The target is a MerR family transcriptional regulator from Halomonas: MLIGELERASGLGRDTIRFYEKRGLITPPSRRDNGYRDYTELTLAELRFVRRARELEFSLDEIREAMPRFRPEPPFCDELESRLRDKREAFCSQIREAEAKIAMIDDLLARLGAASV

The starting binder is a nanobody, numbered sequentially along its chain: EVQLLESGGGLVQPGGSLRLSCAASGRTSSLKNMGWFRQAPGKGREFVATISLSSGSTYYGDSVKGRFTISRDNSKNTAYLQMNSLRAEDTAVYYCAANSLDYVPKMHEDDIQYWGQGTQVTVSS

Folding the sequences together gives this model.
Amino acid sequence: MLIGELERASGLGRDTIRFYEKRGLITPPSRRDNGYRDYTELTLAELRFVRRARELEFSLDEIREAMPRFRPEPPFCDELESRLRDKREAFCSQIREAEAKIAMIDDLLARLGAASV
Amino acid sequence: EVQLLESGGGLVQPGGSLRLSCAASGRTSSLKNMGWFRQAPGKGREFVATISLSSGSTYYGDSVKGRFTISRDNSKNTAYLQMNSLRAEDTAVYYCAANSLDYVPKMHEDDIQYWGQGTQVTVSS
């Protein structure tokens, strides 16, 4: 597929795709007879993996370590599992903080309602 | 190519405030995120804050959350860092950083495409 189809299918702009290509995070495309880059379904799967990992706030080096095609031998599971558990705990902590702030707001709203009576 | 120029650094007392500016010039239409890193003497670079130029969404490092506010003026291609309640540990060279990447809610050093030269912030009594 060409870059325009890859943009639509991945939800990533071409500057992002070319950045990941330059950084070696996706399989390099072949060239068509007219010189255009020809991307594959493997490239799309790699981009979807990278996008999900970036949304979880992983660095490019962490993503590279986690991608199956970059692992020299199984298992890197212990290091990946540890990183995923750390990320899960970080998000759990953020949820607890947000819930505490909501409780504080609810208490203030209750006091304002009582004061206005 | 994009150039980033920081300004607004200086000497300030503990509890004081400073406002840093980062002006982007050159091929700025491709930029999607701007932010700040800092480096204290003898330490690695630490993430401070990021802002999405399209949505205005912000993200802060734990050490500055609640004290620093990042903002943008897209008409001037400029990001700002309002630093309040400054402490001695905030003393560092502050670097503007930018990239053109989609879906990067927190910038890491390895995804920065453009760095400023840095501006010194010193918090001393």

All structures and binding effects described here are computed, not measured.

The binder with Y103G and H108F, both in CDR3, should bind about as avidly as the starting design. Glycine gives up the tyrosine's contacts with target L12 and R51, including a hydrogen bond to R51. Phenylalanine still covers target E57, F58 and S59 but cannot repeat histidine's hydrogen bond to the E57 backbone. These losses do not explain the level result, and the start remains the working design.

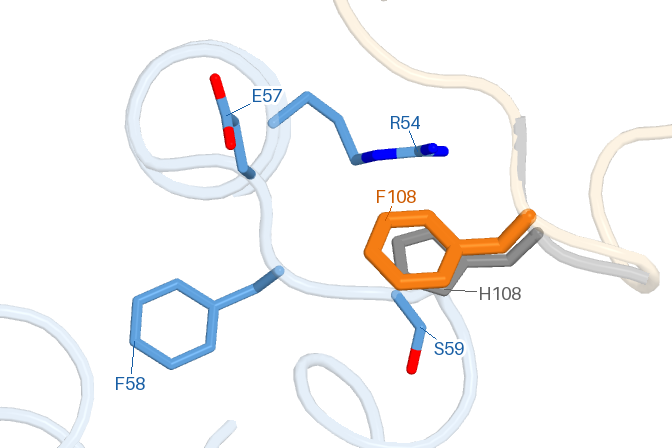
H108F near target E57, F58 and S59, with the old side chain gray, the new one orange and target residues blue. The close-ups each come from a single predicted structure, whose polar contacts are dashed; the discussion ignores those that don't recur across predictions.

The predicted outcome for Y103F with H108Y is a gain. F103 stays against target L12 and R51 without the hydrogen bond, while Y108 keeps both the histidine's contacts and its bond to the target's E57 backbone. A greasier ring at 103 or a broader one at 108 may outweigh binder D110's lost bonds to the backbone of target L60 and D61. Both changes enter the working design.

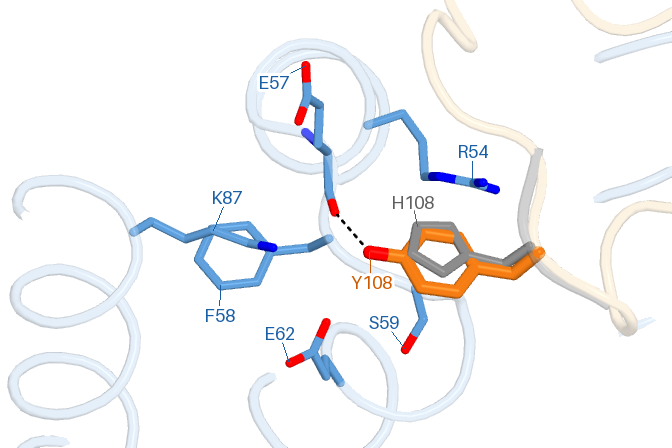
H108Y beside target E57, F58 and S59.

Next come D110E and Q113F in CDR3, which are expected to enhance binding. The longer glutamate forms a salt bridge with target R23 and restores the bond to the target's L60 backbone, though it remains near the like-charged D61. F113 replaces a polar amide with an aromatic partner for target F19. Binder S100 and F103 also pick up contacts with target D15 and E55, respectively. Either change could be responsible, and both are kept.

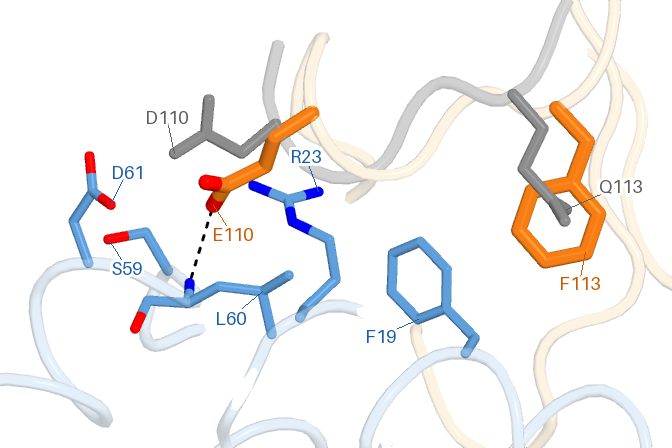
D110E and Q113F with target F19, R23, L60 and D61.

For the F103G, F113Q variant, predicted affinity falls relative to the working design. Glycine loses the ring's contacts with target L12 and R51 and only grazes R54 and E55. Glutamine still meets target F19, but with less nonpolar surface. Since the earlier glycine design held level, the cost cannot simply be assigned to position 103. Neither change is kept.

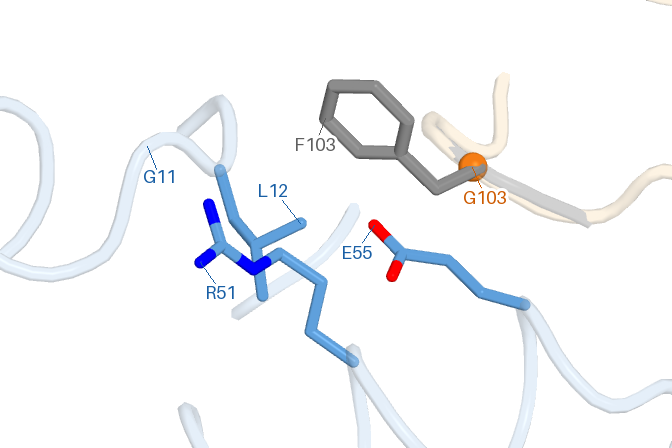
F103G near target L12, R51 and E55.

The form carrying S30L in CDR1 with L101F and D111E in CDR3 is predicted to perform far worse than the working design. It cannot be placed reliably on the target, so its contacts are unknown. Binder S30 only brushes target D15, whereas L101 rests against T16 and F19, and D111 pairs with R54. Enlarging the latter two side chains may spoil a close fit.

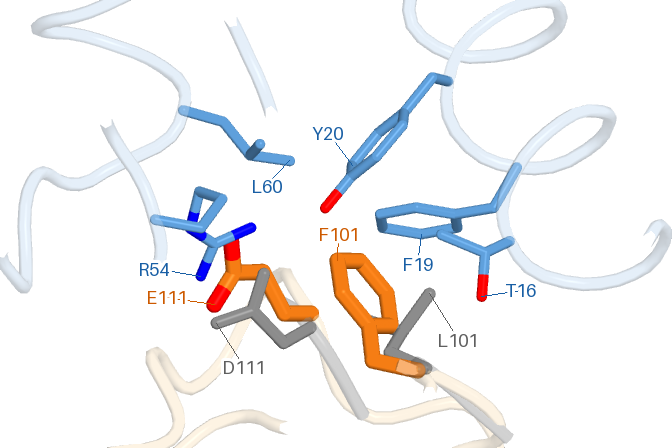
L101F and D111E laid onto the earlier design's pose, near target T16, F19 and R54.

By the model's reckoning, the L101P, Y108F variant is a much weaker binder, again with no dependable placement. Proline shortens the side chain facing target T16 and F19 and constrains the loop, while phenylalanine cannot donate a bond to the target's E57 backbone. F108 appeared earlier without such a collapse, making proline the likelier cause.

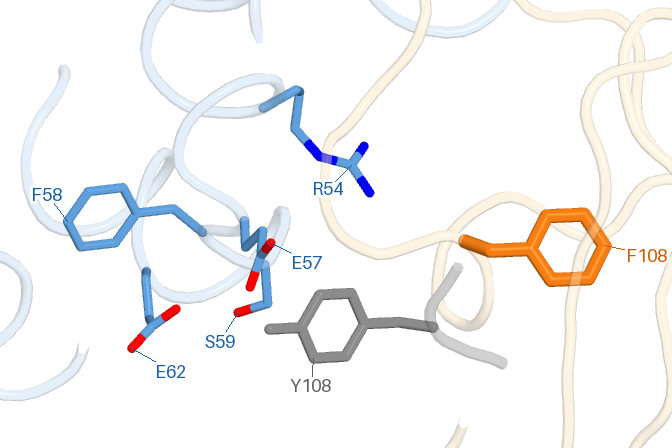
Y108F laid onto the earlier design's pose, beside target E57, F58 and S59.

The binder with D102E and E110S should bind far less avidly than the working design, and its position is unresolved. Binder D102 hydrogen-bonds to target T16 and the G13 backbone, an arrangement that an extra methylene could upset. Serine lacks the charge and reach that E110 offers target R23.

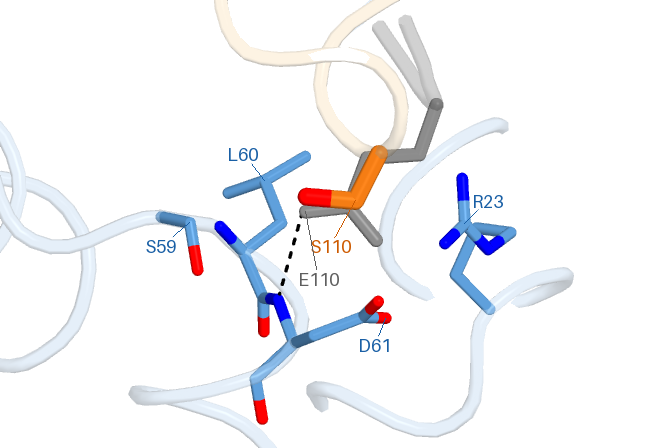
E110S near target R23, L60 and D61.

The computed outcome for Y59F in CDR2, together with F103M and F113V, is a large loss. No trustworthy complex emerges. The changes remove the hydroxyl available to target E57, the ring against L12, R51 and E55, and the ring against F19. All three new side chains are hydrophobic, so that property alone appears insufficient.

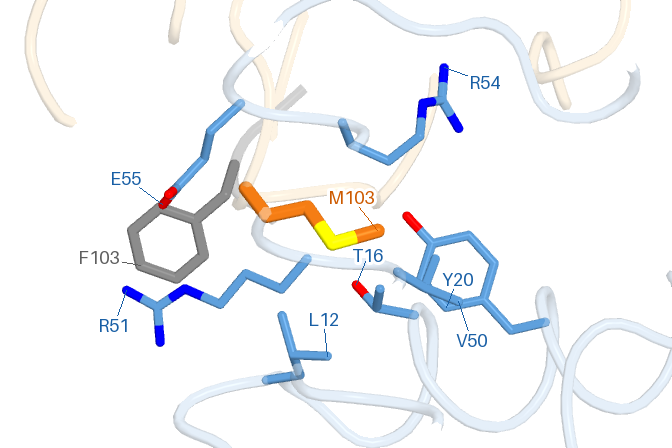
F103M laid onto the earlier design's pose, among target L12, R51, R54 and E55.

With the CDR3 changes S100Y and E110Y, predicted binding is sharply diminished, and the binding geometry is uncertain. A bulky ring replaces the small serine next to target D15 and T16, and another replaces the carboxylate paired with target R23. Crowding or the lost charge could be responsible.

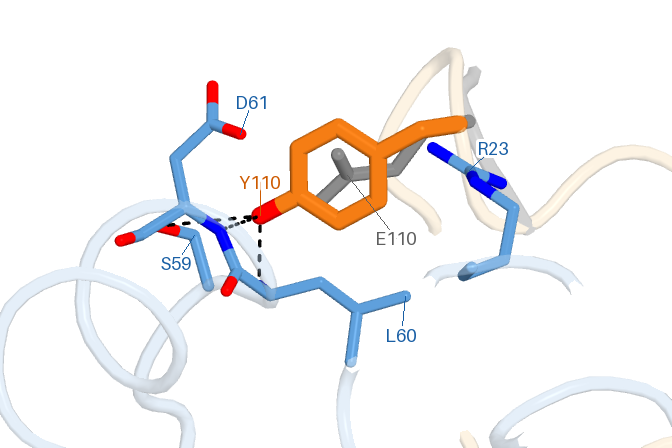
E110Y near target R23, L60 and D61.

For the Y59R, S100D, E110D variant, modelled affinity drops steeply, with no settled docking arrangement. Arginine could complement target E57, but D100 puts a negative charge where serine touched target D15. Aspartate at 110 served in earlier designs, so repulsion at 100 is a plausible, unproven explanation.

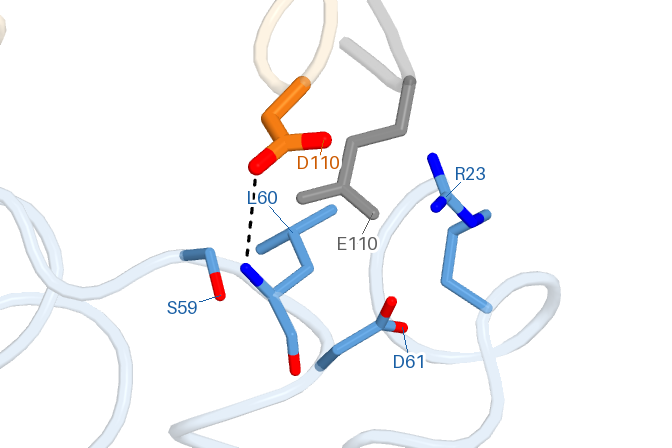
E110D near target R23, L60 and D61.

The L101F, Y108Q form is expected to perform far worse than the working design, and it too lacks a reliable fit. Phenylalanine adds bulk by target T16 and F19, while glutamine removes the ring lying along target F58 and S59. L101F has appeared in another large loss, but never alone.

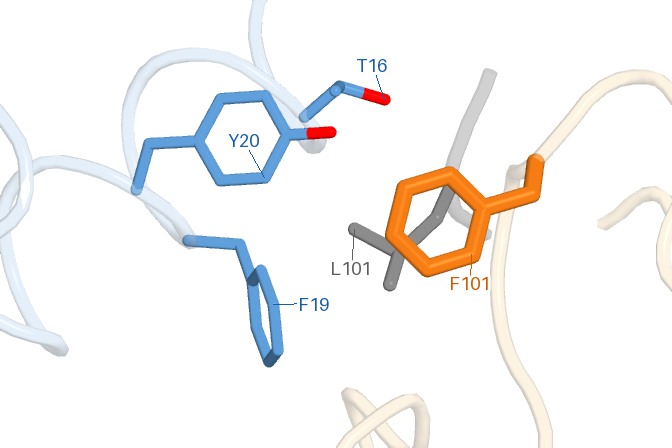
L101F beside target T16, F19 and Y20.

By the model's reckoning, pairing K106D in CDR3 with Y108Q gives a much weaker binder whose orientation is unclear. Binder K106 lies against target E57, so aspartate would bring like charges together. The missing ring at 108 may also matter.

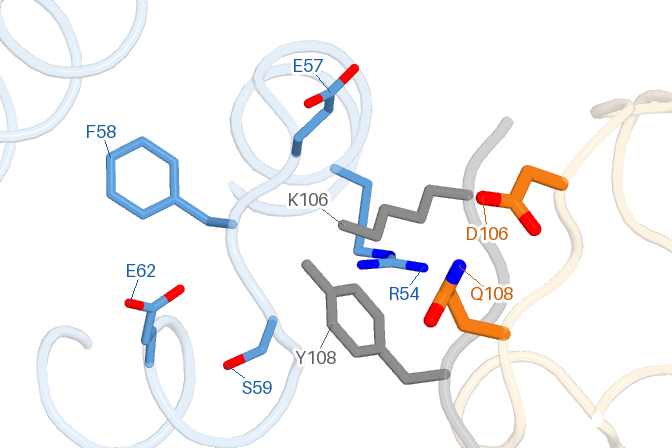
K106D and Y108Q near target E57, F58 and S59.

The binder with R27E in CDR1, D102E and E110R should bind far less avidly than the working design. It yields no credible complex. Binder R27 has no consistent target contact, so attention falls on the lengthened acid by target G13 and T16, and on the positive charge introduced near target R23.

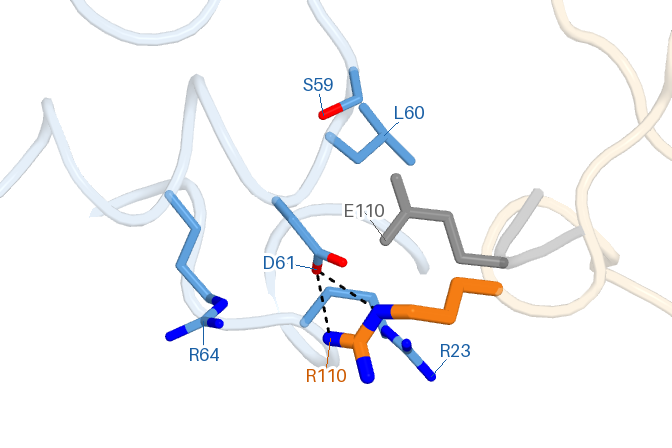
E110R near target R23, D61 and R64.

The predicted outcome for Y59R, S100N and K106R is a gain over the working design. R59 turns a hydrogen bond with target E57 into a salt bridge, and R106 keeps a positive side chain against the same glutamate. N100 hydrogen-bonds to target D15, although the backbone bond from position 100 to target T16 is gone. The contrast with the earlier Y59R design fits a preference for a neutral donor over an acid at 100, though positions 106 and 110 also differ. All three changes are carried forward.

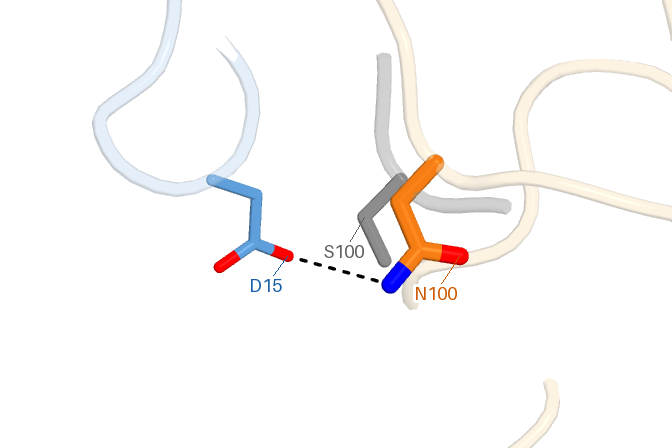
S100N beside target D15.

Here F103G and D111P are examined, and modelled binding is greatly diminished. G103 makes no lasting contact, while P111 gives up the salt bridge with target R54 and touches F19 instead. The binder shifts, and its V104 and P105 lose their hold on target R54 and E55. Removing a ring and a charge while altering backbone flexibility probably unseats the loop, so neither change is kept.

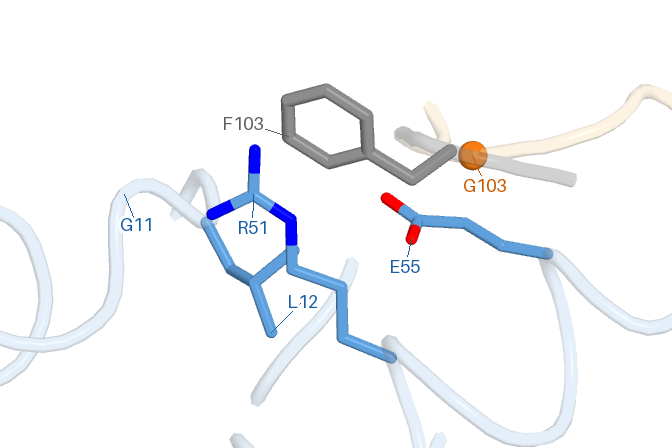
F103G near target L12, R51 and E55.

The best design overall carries Y59R, S100N, Y103F, K106R, H108Y, D110E and Q113F. It is predicted to bind far better than the start, with moderate confidence in its interface.

Its sequence is: EVQLLESGGGLVQPGGSLRLSCAASGRTSSLKNMGWFRQAPGKGREFVATISLSSGSTRYGDSVKGRFTISRDNSKNTAYLQMNSLRAEDTAVYYCAANNLDFVPRMYEEDIFYWGQGTQVTVSS

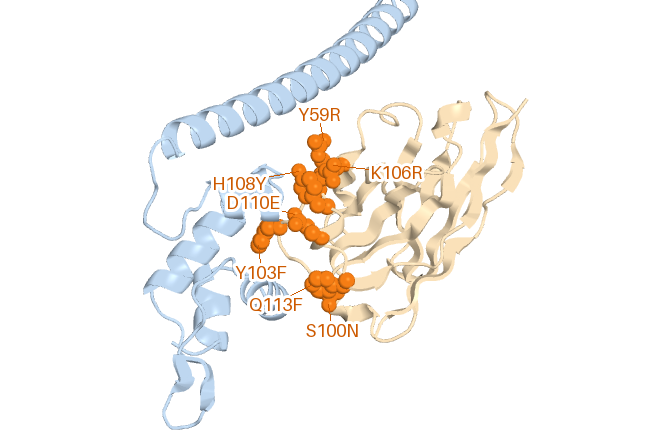
The final complex, with the target pale blue, the binder pale orange and side chains that differ from the start as orange spheres.

The predictions favor an interface carried by CDR3, although no change was tested alone. On the nonpolar side, they favor binder L101 against target T16 and F19, F113 against F19, F103 against L12, R51 and E55, and V104 and P105 against R54 and E55. At binder position 108, they favor a ring that covers target E57 through S59 and donates a backbone hydrogen bond.

Among polar contacts, they favor binder D102 at target G13 and T16, D111 opposite R54, a neutral donor at 100 for D15, and arginines at 59 and 106 around E57. Glutamate suits binder position 110, by target R23 and L60, although its salt bridge is absent from the final model. The predictions caution against acids facing target D15 or E57, prolines at binder positions 101 or 111, extra bulk at 101, longer acids at 102 or 111, and losing the negative charge at 110.